User: A glutamate on the target, a conserved Enterobacteriaceae protein with an FAD/NAD(P)-binding domain, is surrounded by nanobody side chains. Which substitutions suit this site?

Target: MKKIAIVGAGPTGIYTLFSLLQQQTPLPISIFEQADEAGVGMPYSDEENSKMMLANIASIEIPPINCTYLEWLQKQEASHLQRYGVKKETLHDRQFLPRILLGEYFRDQFLRLVDQARQQKFAVAVYESCQVTDLQITNAGVMLATNQDLPSETFDLAVIATGHVWPDEEEATRTYFPSPWSGLMESKGRCV

Starting nanobody: QVQLVETGGGSVQAGDSLTLSCAASERLFGIDILGWYRQVPGKEREPVAALFLIVGYTNYADSVEGRFTISRDNAKNTMYLRMSSLKPEDTAVYYCAALDFGGAGDFYRYWGQGTQVTVSS

The predicted pose of the binder on its target:
């Protein structure tokens, strides 16, 4: 049974976990997030500014997890949306909305995915406030170094899901870690 | 810097098919979503099709669902929009786009220059 590490629990990491759950065969999965809350993305430096800043992505572009982002928004209390200047009655799937709401959607969907994974007998461990600082590729697998005092563990695959790029200047010279979702995507039947 | 270049536009008759291509000037790393947008003069650019790379999820605007198909050839670093049963209403400039989930929800979007599609009745 392959043992999987997911480095980063922002949107990329969330969709990696989602894709792995489509396998029907339980896998040991360890998720490492440097922020204190996995499933939100990078923390913002100023809460007031972050609350009003718009995301540059619309619901139509965002794959559903347990539901679409628009469906999730429609389930929120009108008073909660109003705190961010959003009127529930005018919601549609082509809007650019305050990015903090998108973060709340991803956090909710991530927590639901972790619960679903455990119900399906996936051994899921989530390490928040845990920065992966180094990666060693060995014949036995991938070893991760972190800023936490964790037991040493070897993984068969590490998915780097920290968003923008794995260390930029070495991207073209680094070995890509195979995405486990290439095979998972075939089960969805939408990839060519 | 990543540059996207659309090709395959042109003039066709209603009911015809056309395939647009979008090539990246260099390998796209960290890109999460590929998509096609279109713009009619005097109107806002609108999303037409999106492909979420990690999960292979595709979605389409209602006006094109069932007629358009987005796809990607990773070996050629190229994305496609296959358009069938074209209608005069599909006449627009078509843009490919790539989106990177940046930190803190600051998504970085790259655009192509656009290619004209004209559908005559």
């Amino acid at each position: 049974m392959k043992k999987i590490a997911i480095v980063g629990a922002g949107p990329t990491g969330i969709y990696t976990l989602f894709s792995l759950l489509q396998q029907q065969t339980p896998l040991p999965i360890s998720i490492f997030e440097q922020a204190d809350e996995a499933g939100v993305g990078m923390p913002y430096s100023d809460e007031e500014n972050s609350k009003m800043m718009l995301a540059n992505i619309a619901s139509i572009e965002i794959p559903p997890i347990n539901c679409t982002y628009l469906e999730w928004l429609q389930k929120q209390e009108a008073s909660h949306l109003q705190r961010y200047g959003v009127k529930k009655e005018t919601l549609h799937d082509r809007q650019f909305l305050p990015r903090i709401l998108l973060g709340e959607y991803f956090r909710d969907q991530f927590l639901r995915l972790v619960d679903q994974a455990r119900q399906q007998k996936f051994a899921v461990a989530v390490y928040e406030s845990c920065q992966v600082t180094d990666l060693q590729i060995t014949n036995a697998g991938v070893m991760l170094a972190t800023n936490q005092d964790l037991p040493s563990e070897t993984f068969d695959l590490a998915v780097i899901a920290t968003g923008h790029v794995w260390p930029d200047e070495e991207e073209a010279t680094r070995t890509y870690f195979p995405s486990p979702w290439s095979g998972l995507m075939e089960s969805k039947g939408r990839c060519v | 810097q990543v540059q996207l270049v659309e090709t395959g536009g042109g003039s066709v008759q209603a009911g015809d098919s056309l395939t647009l291509s979008c090539a990246a000037s260099e390998r796209l790393f960290g890109i999460d979503i590929l998509g096609w947008y279109r713009q009619v003069p005097g109107k806002e650019r609108e999303p037409v099709a999106a492909l979420f790379l990690i999960v292979g999820y595709t979605n389409y605007a209602d006006s094109v669902e069932g007629r358009f198909t987005i796809s990607r050839d990773n070996a050629k670093n190229t994305m496609y929009l296959r358009m069938s049963s074209l209608k005069p209403e599909d006449t627009a400039v078509y843009y490919c786009a790539a989106l990177d989930f940046g930190g803190a929800g600051d998504f970085y979007r790259y655009w192509g220059q656009g290619t004209q599609v004209t559908v005559s009745s």

Expert: That is Glu61, numbering each chain sequentially rather than by antibody convention. Every structure and outcome here is computed, not measured.

User: The starting nanobody is our incumbent. Does it gain or lose affinity with serine in place of Thr58 and lysine in place of Phe107? Thr58 has no steady contact; Phe107 packs against target Ala55, Asn56, Ile57 and Leu102.

Expert: It loses predicted affinity, and no reliable pose emerges. Lysine probably suits that largely hydrophobic patch poorly.

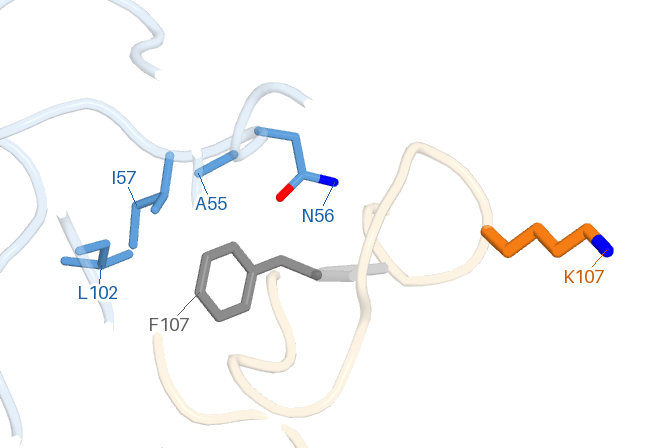
Lysine (orange) in place of Phe107 (gray), overlaid on the earlier pose by target Ile57 and Leu102 (blue). Each close-up shows one of several predicted models, with close polar atoms joined by dashes; the text counts only contacts that most of the models share.

User: Do asparagine in place of Leu99 and valine in place of Phe101 damage the interface? Both originals touch target Ile57, and Phe101 also touches Pro11.

Expert: Yes, predicted binding suffers, with placement uncertain. Both substitutions shed nonpolar surface, perhaps uncovering Ile57.

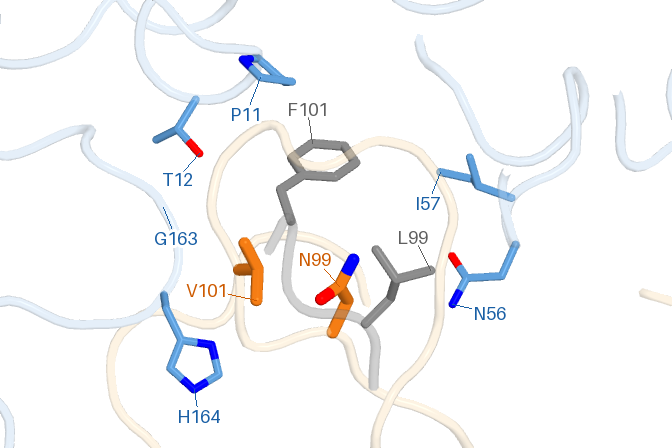
Asn99 and Val101 overlaid near target Pro11 and Ile57.

User: Methionine in place of Tyr57, glycine in place of Thr58, lysine in place of Asp100: gain, loss or wash? Tyr57 rests on target Pro63 and Pro64; Asp100 hydrogen-bonds to target His164.

Expert: A predicted loss, without a dependable pose. Giving up the ring against proline, or the hydrogen bond, could explain it.

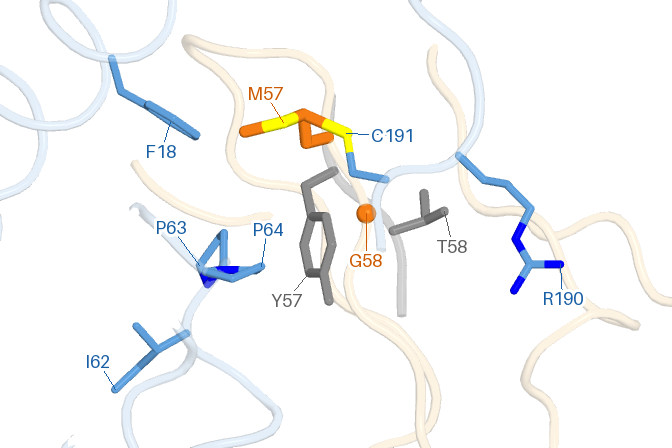
Met57 and Gly58 near target Pro63 and Pro64.

User: Stronger or weaker with phenylalanine in place of Leu53, tyrosine in place of Ile54 and lysine in place of Asp100? Leu53 grazes target Trp181; Ile54 contacts Thr12, Tyr15 and Trp181.

Expert: Weaker in the prediction, with no settled pose. Two new rings may crowd the site, though Lys100 is again a suspect.

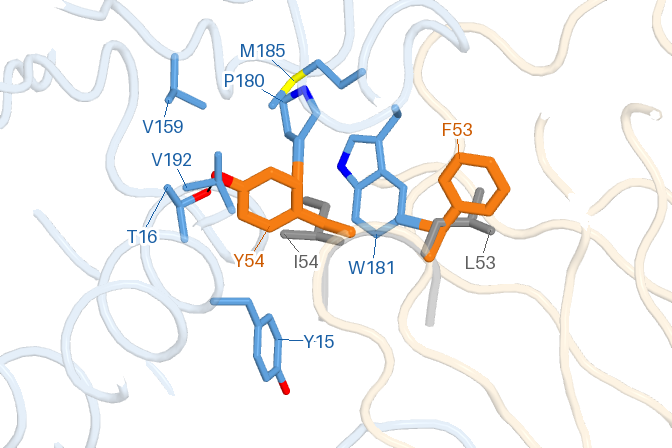
Phe53 and Tyr54 near target Tyr15 and Trp181.

User: True or false: proline in place of Gly56, which lacks steady contacts, and tyrosine in place of Phe101, on target Pro11 and Ile57, boost affinity.

Expert: False; predicted affinity falls and the pose is unresolved. Proline may strain the loop, or the hydroxyl may fit poorly.

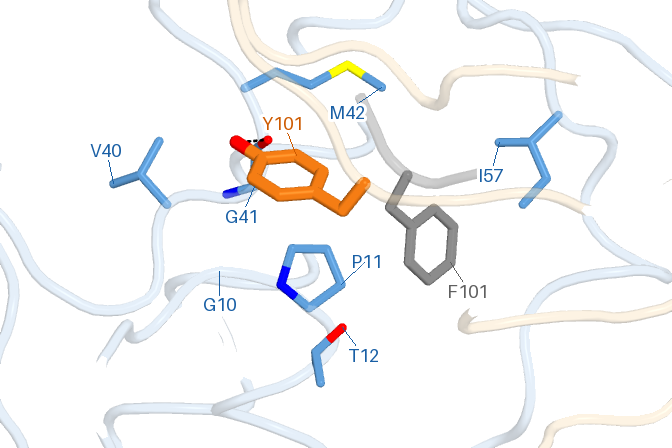
Tyr101 near target Pro11 and Ile57.

User: Does affinity rise or fall with valine in place of Ile54, beside target Tyr15, and glutamate in place of Gly105, which brushes target Arg99?

Expert: It is predicted to fall, with no trustworthy pose. Valine may be too short, or the loop may need glycine's flexibility.

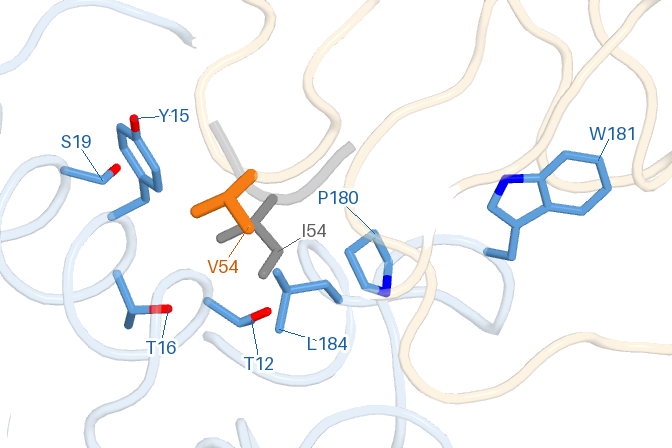
Val54 near target Tyr15 and Trp181.

User: Are glutamine in place of Asp32 and glutamate in place of Tyr57 damaging? The originals hydrogen-bond to target Thr12 and cover Pro63 and Pro64, respectively.

Expert: Yes, modelled binding suffers, and placement stays unclear. A carboxylate seems a poor partner for prolines.

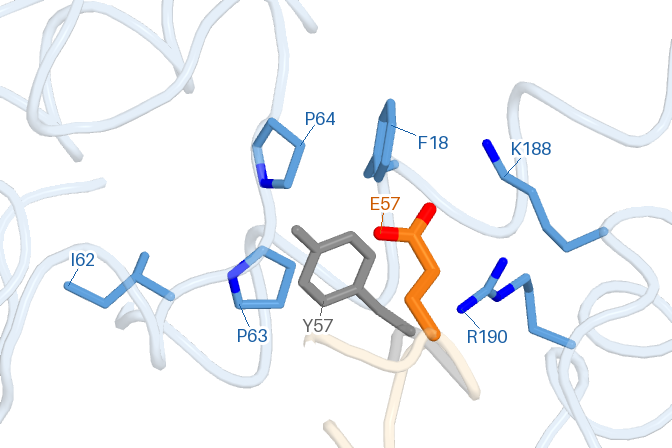
Glu57 overlaid near target Pro63 and Pro64.

User: Threonine in place of Ile54, arginine in place of Val55, histidine in place of Gly56: gain, loss or wash? Ile54 meets target Tyr15, and Val55 meets Pro63.

Expert: A computed loss, with no convincing pose. Polar side chains plausibly mismatch this nonpolar surface.

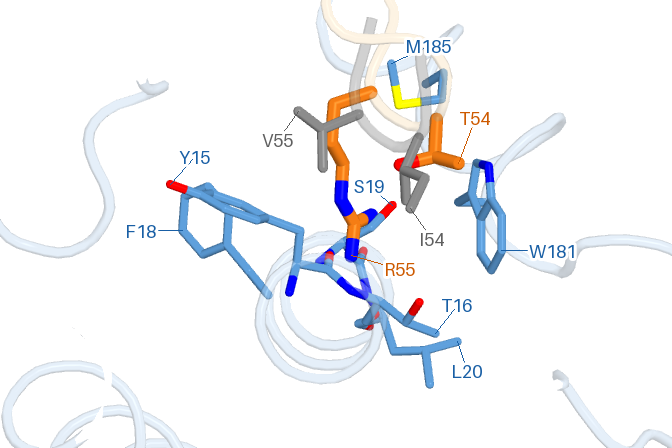
Thr54 and Arg55 overlaid near target Tyr15 and Phe18.

User: Stronger or weaker with leucine in place of Ile33, leucine in place of Ile54 and glycine in place of Ala104? Ile33 touches target Glu61, Ile54 touches Thr12, Tyr15 and Trp181, and Ala104 skims Met42, Pro43 and Arg99.

Expert: Stronger, by prediction, so this becomes the incumbent. The pose shifts: Leu33 adds target Ile57, Leu54 meets Tyr15 and Leu184, and Gly104 grazes Thr162 and His164. Binder Tyr57 also gains target Ile62. Leucine may fit better while staying hydrophobic, but no substitution is isolated.

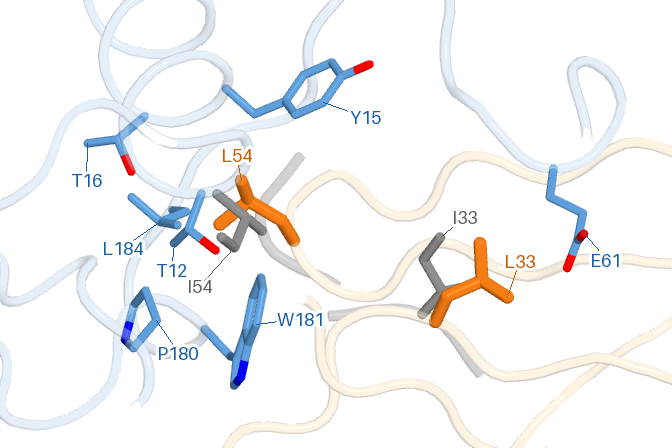
Leu33 and Leu54 with target Glu61, Tyr15 and Leu184.

User: True or false: methionine in place of Asp32, tyrosine in place of Gly104 and tyrosine in place of Arg109 raise affinity. Asp32 bonds to target Thr12, Gly104 makes little contact, and Arg109 bonds to Asn56's backbone and salt-bridges Glu61.

Expert: False; predicted affinity drops. In a different pose, Met32 packs against target Thr12, Tyr104 against Pro43 and Tyr109 against Glu61. The salt bridge and Thr12 bond are gone, probably outweighing the new contacts.

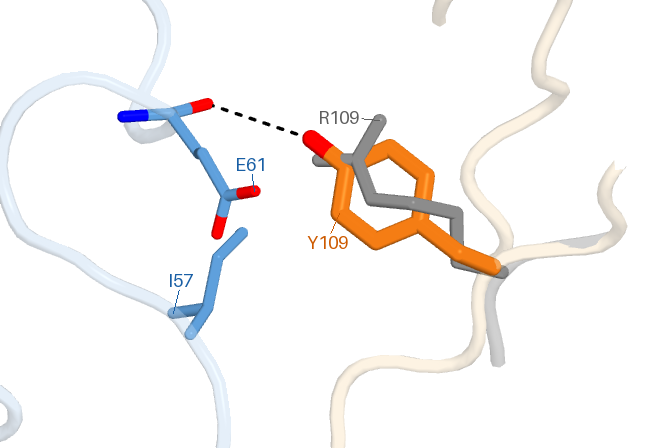
Tyr109 by target Ile57 and Glu61, with the old binder overlaid on the new pose.

User: Is affinity gained or lost with serine in place of Gly103 and lysine in place of Tyr108? Gly103 shares a backbone hydrogen bond with target Thr162; Tyr108 currently has no steady partner.

Expert: Predicted affinity is gained, and both carry forward. Ser103 only brushes target Gly163 and Lys108 holds nothing steadily, so their contacts don't explain it. The shifted pose may: binder Leu99 gains target Ile57, and Phe107 gains Pro11.

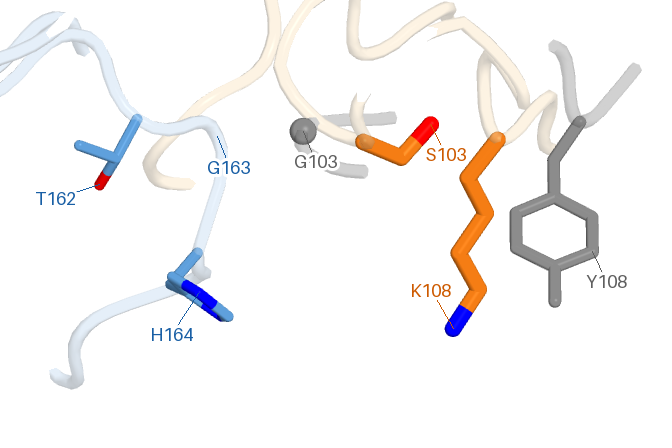
Ser103 and Lys108 with target Thr162, Gly163 and His164.

User: Do histidine in place of Phe52 and aspartate in place of Gly56 harm the interface? Phe52 lies against target Tyr15 and Pro63; Gly56 has no lasting contact.

Expert: No, predicted binding benefits, giving a new incumbent. His52 keeps both partners and Asp56 finds none. The benefit may be indirect, since binder Val55 now packs against target Tyr15, Phe18 and Pro63.

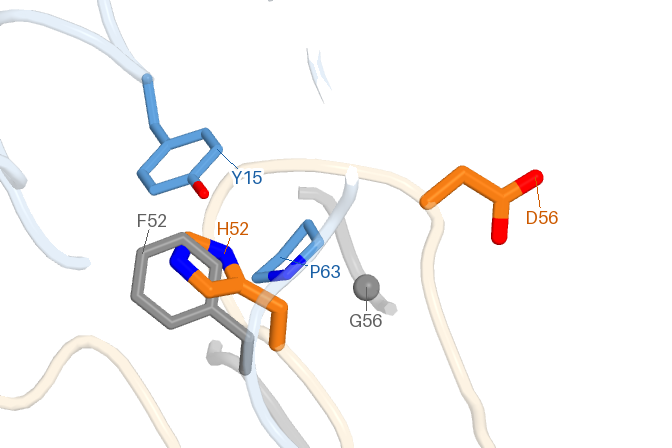
His52 and Asp56 with target Tyr15 and Pro63.

User: Serine in place of Phe29, phenylalanine in place of Asp32, phenylalanine in place of His52: gain, loss or wash? Phe29 contacts target Trp166, Pro167 and Phe177; Asp32 bonds to Thr12; His52 touches Tyr15 and Pro63.

Expert: A large predicted loss. As the pose shifts, Ser29 merely grazes target Glu169, Phe32 moves to Ile57, and Phe52 leaves Tyr15. Losing several anchors together probably matters.

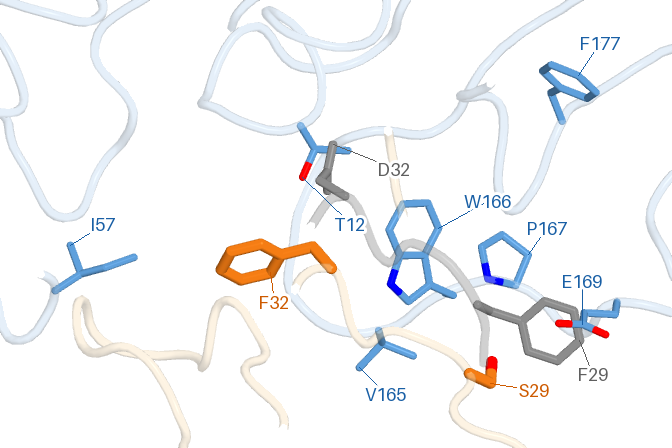
Ser29 and Phe32 with target Thr12, Ile57 and Trp166.

User: Stronger or weaker with leucine in place of Phe29, by target Trp166, and aspartate in place of Gly102, whose backbone bonds to target Thr12?

Expert: Neither; predicted binding is about equal, and the incumbent stays. Leu29 has no steady partner and binder Asp106 loses its salt bridge to target Arg99. Asp102 bonds to Thr12's side chain and backbone, perhaps compensating.

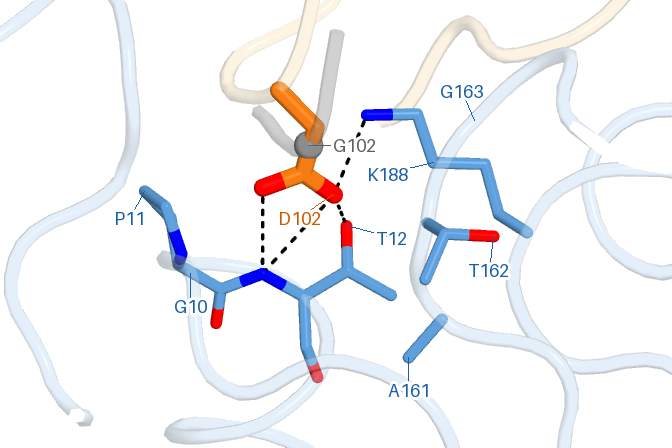
Asp102 near target Pro11 and Thr12.

User: True or false: isoleucine in place of Asn59, asparagine in place of Asp100 and tryptophan in place of Tyr110 boost affinity. The originals hydrogen-bond to target Ile60, His164 and Trp166, respectively.

Expert: False; predicted affinity falls sharply, leaving no credible pose. Isoleucine's side chain cannot hydrogen-bond, and the other two bonds may also be disturbed.

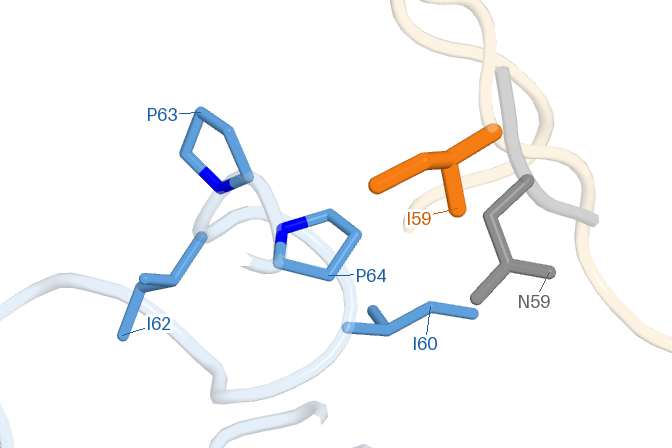
Ile59 near target Ile60 and Ile62.

User: Does affinity rise or fall with just serine in place of Phe29, by target Trp166, and phenylalanine in place of His52, by Tyr15 and Pro63?

Expert: It falls steeply in the prediction, even with Asp32 retained. Ser29 has no steady contact, Phe52 keeps both partners, and binder Leu33 and Tyr37 lose packing against target Glu61. Leu29 also lost its contacts without such a fall, so the shifted pose may matter more.

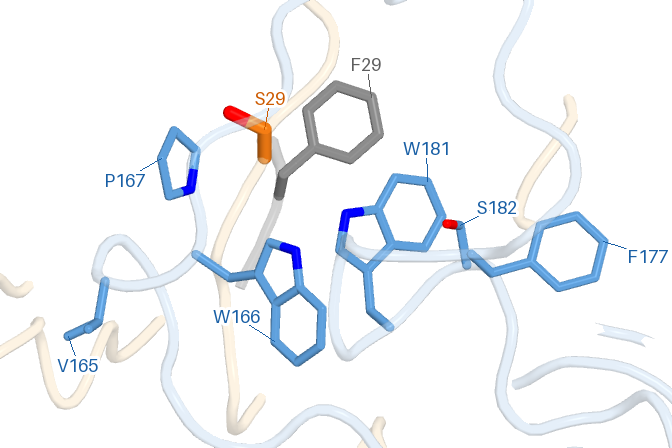
Ser29 near target Trp166, Pro167 and Phe177.

User: Do proline in place of Asp32, glutamine in place of Leu33 and leucine in place of Ser103 damage the interface? Asp32 bonds to target Thr12, Leu33 covers Ile57 and Glu61, and Ser103 skims Pro43, Thr162 and Gly163.

Expert: Yes, predicted binding suffers badly. Gln33 bonds to target Glu61's backbone and Leu103 packs against Thr162, but Pro32 only brushes Pro63. The lost Thr12 bond and Ile57 packing likely cost more.

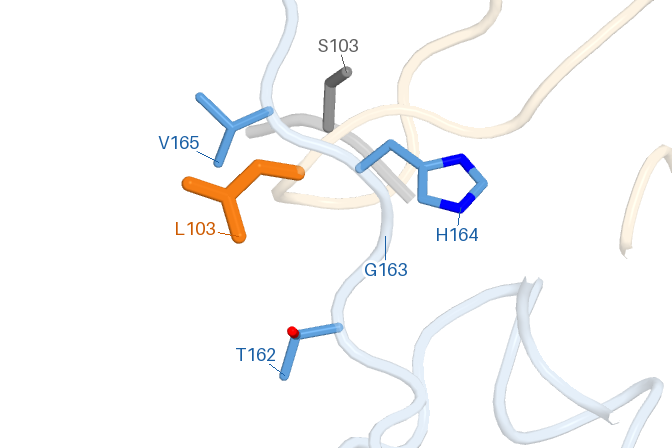
Leu103 near target Thr162 and His164.

User: Which design comes out best, and what does this target want?

Expert: The incumbent from round twelve, carrying Leu33, His52, Leu54, Asp56, Ser103, Gly104 and Lys108. It is predicted to bind far better than the start, with a moderately confident interface.

Final nanobody: QVQLVETGGGSVQAGDSLTLSCAASERLFGIDLLGWYRQVPGKEREPVAALHLLVDYTNYADSVEGRFTISRDNAKNTMYLRMSSLKPEDTAVYYCAALDFGSGGDFKRYWGQGTQVTVSS

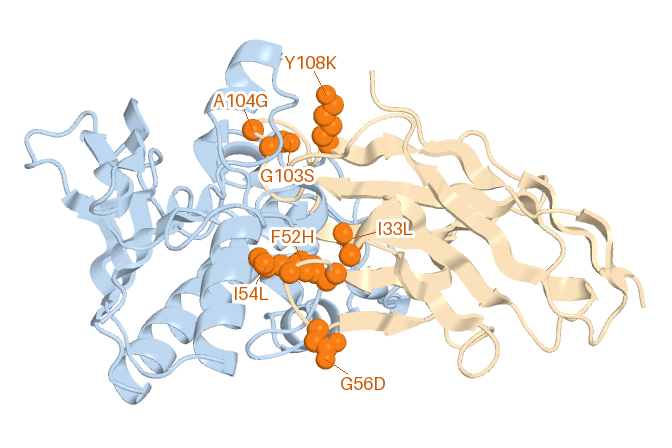
The final complex, target pale blue and binder pale orange, with changed side chains as orange spheres.

Substitutions always come in groups, so individual preferences are inferences. The predictions favor nonpolar binder side chains around target Pro11 and Ile57 (Leu33, Leu99, Phe101, Phe107) and Tyr15 (Leu54, Val55), with rings against Pro63 (His52, Tyr57). They favor binder Arg109 and Tyr37 holding target Glu61, and hydrogen bonds from binder Asp32, Asn59, Asp100 and Tyr110 to target Thr12, Ile60, His164 and Trp166.

They disfavor charges at binder positions 55, 57 and 107, trading those polar anchors for bulk, and combining Ser29 with Phe52.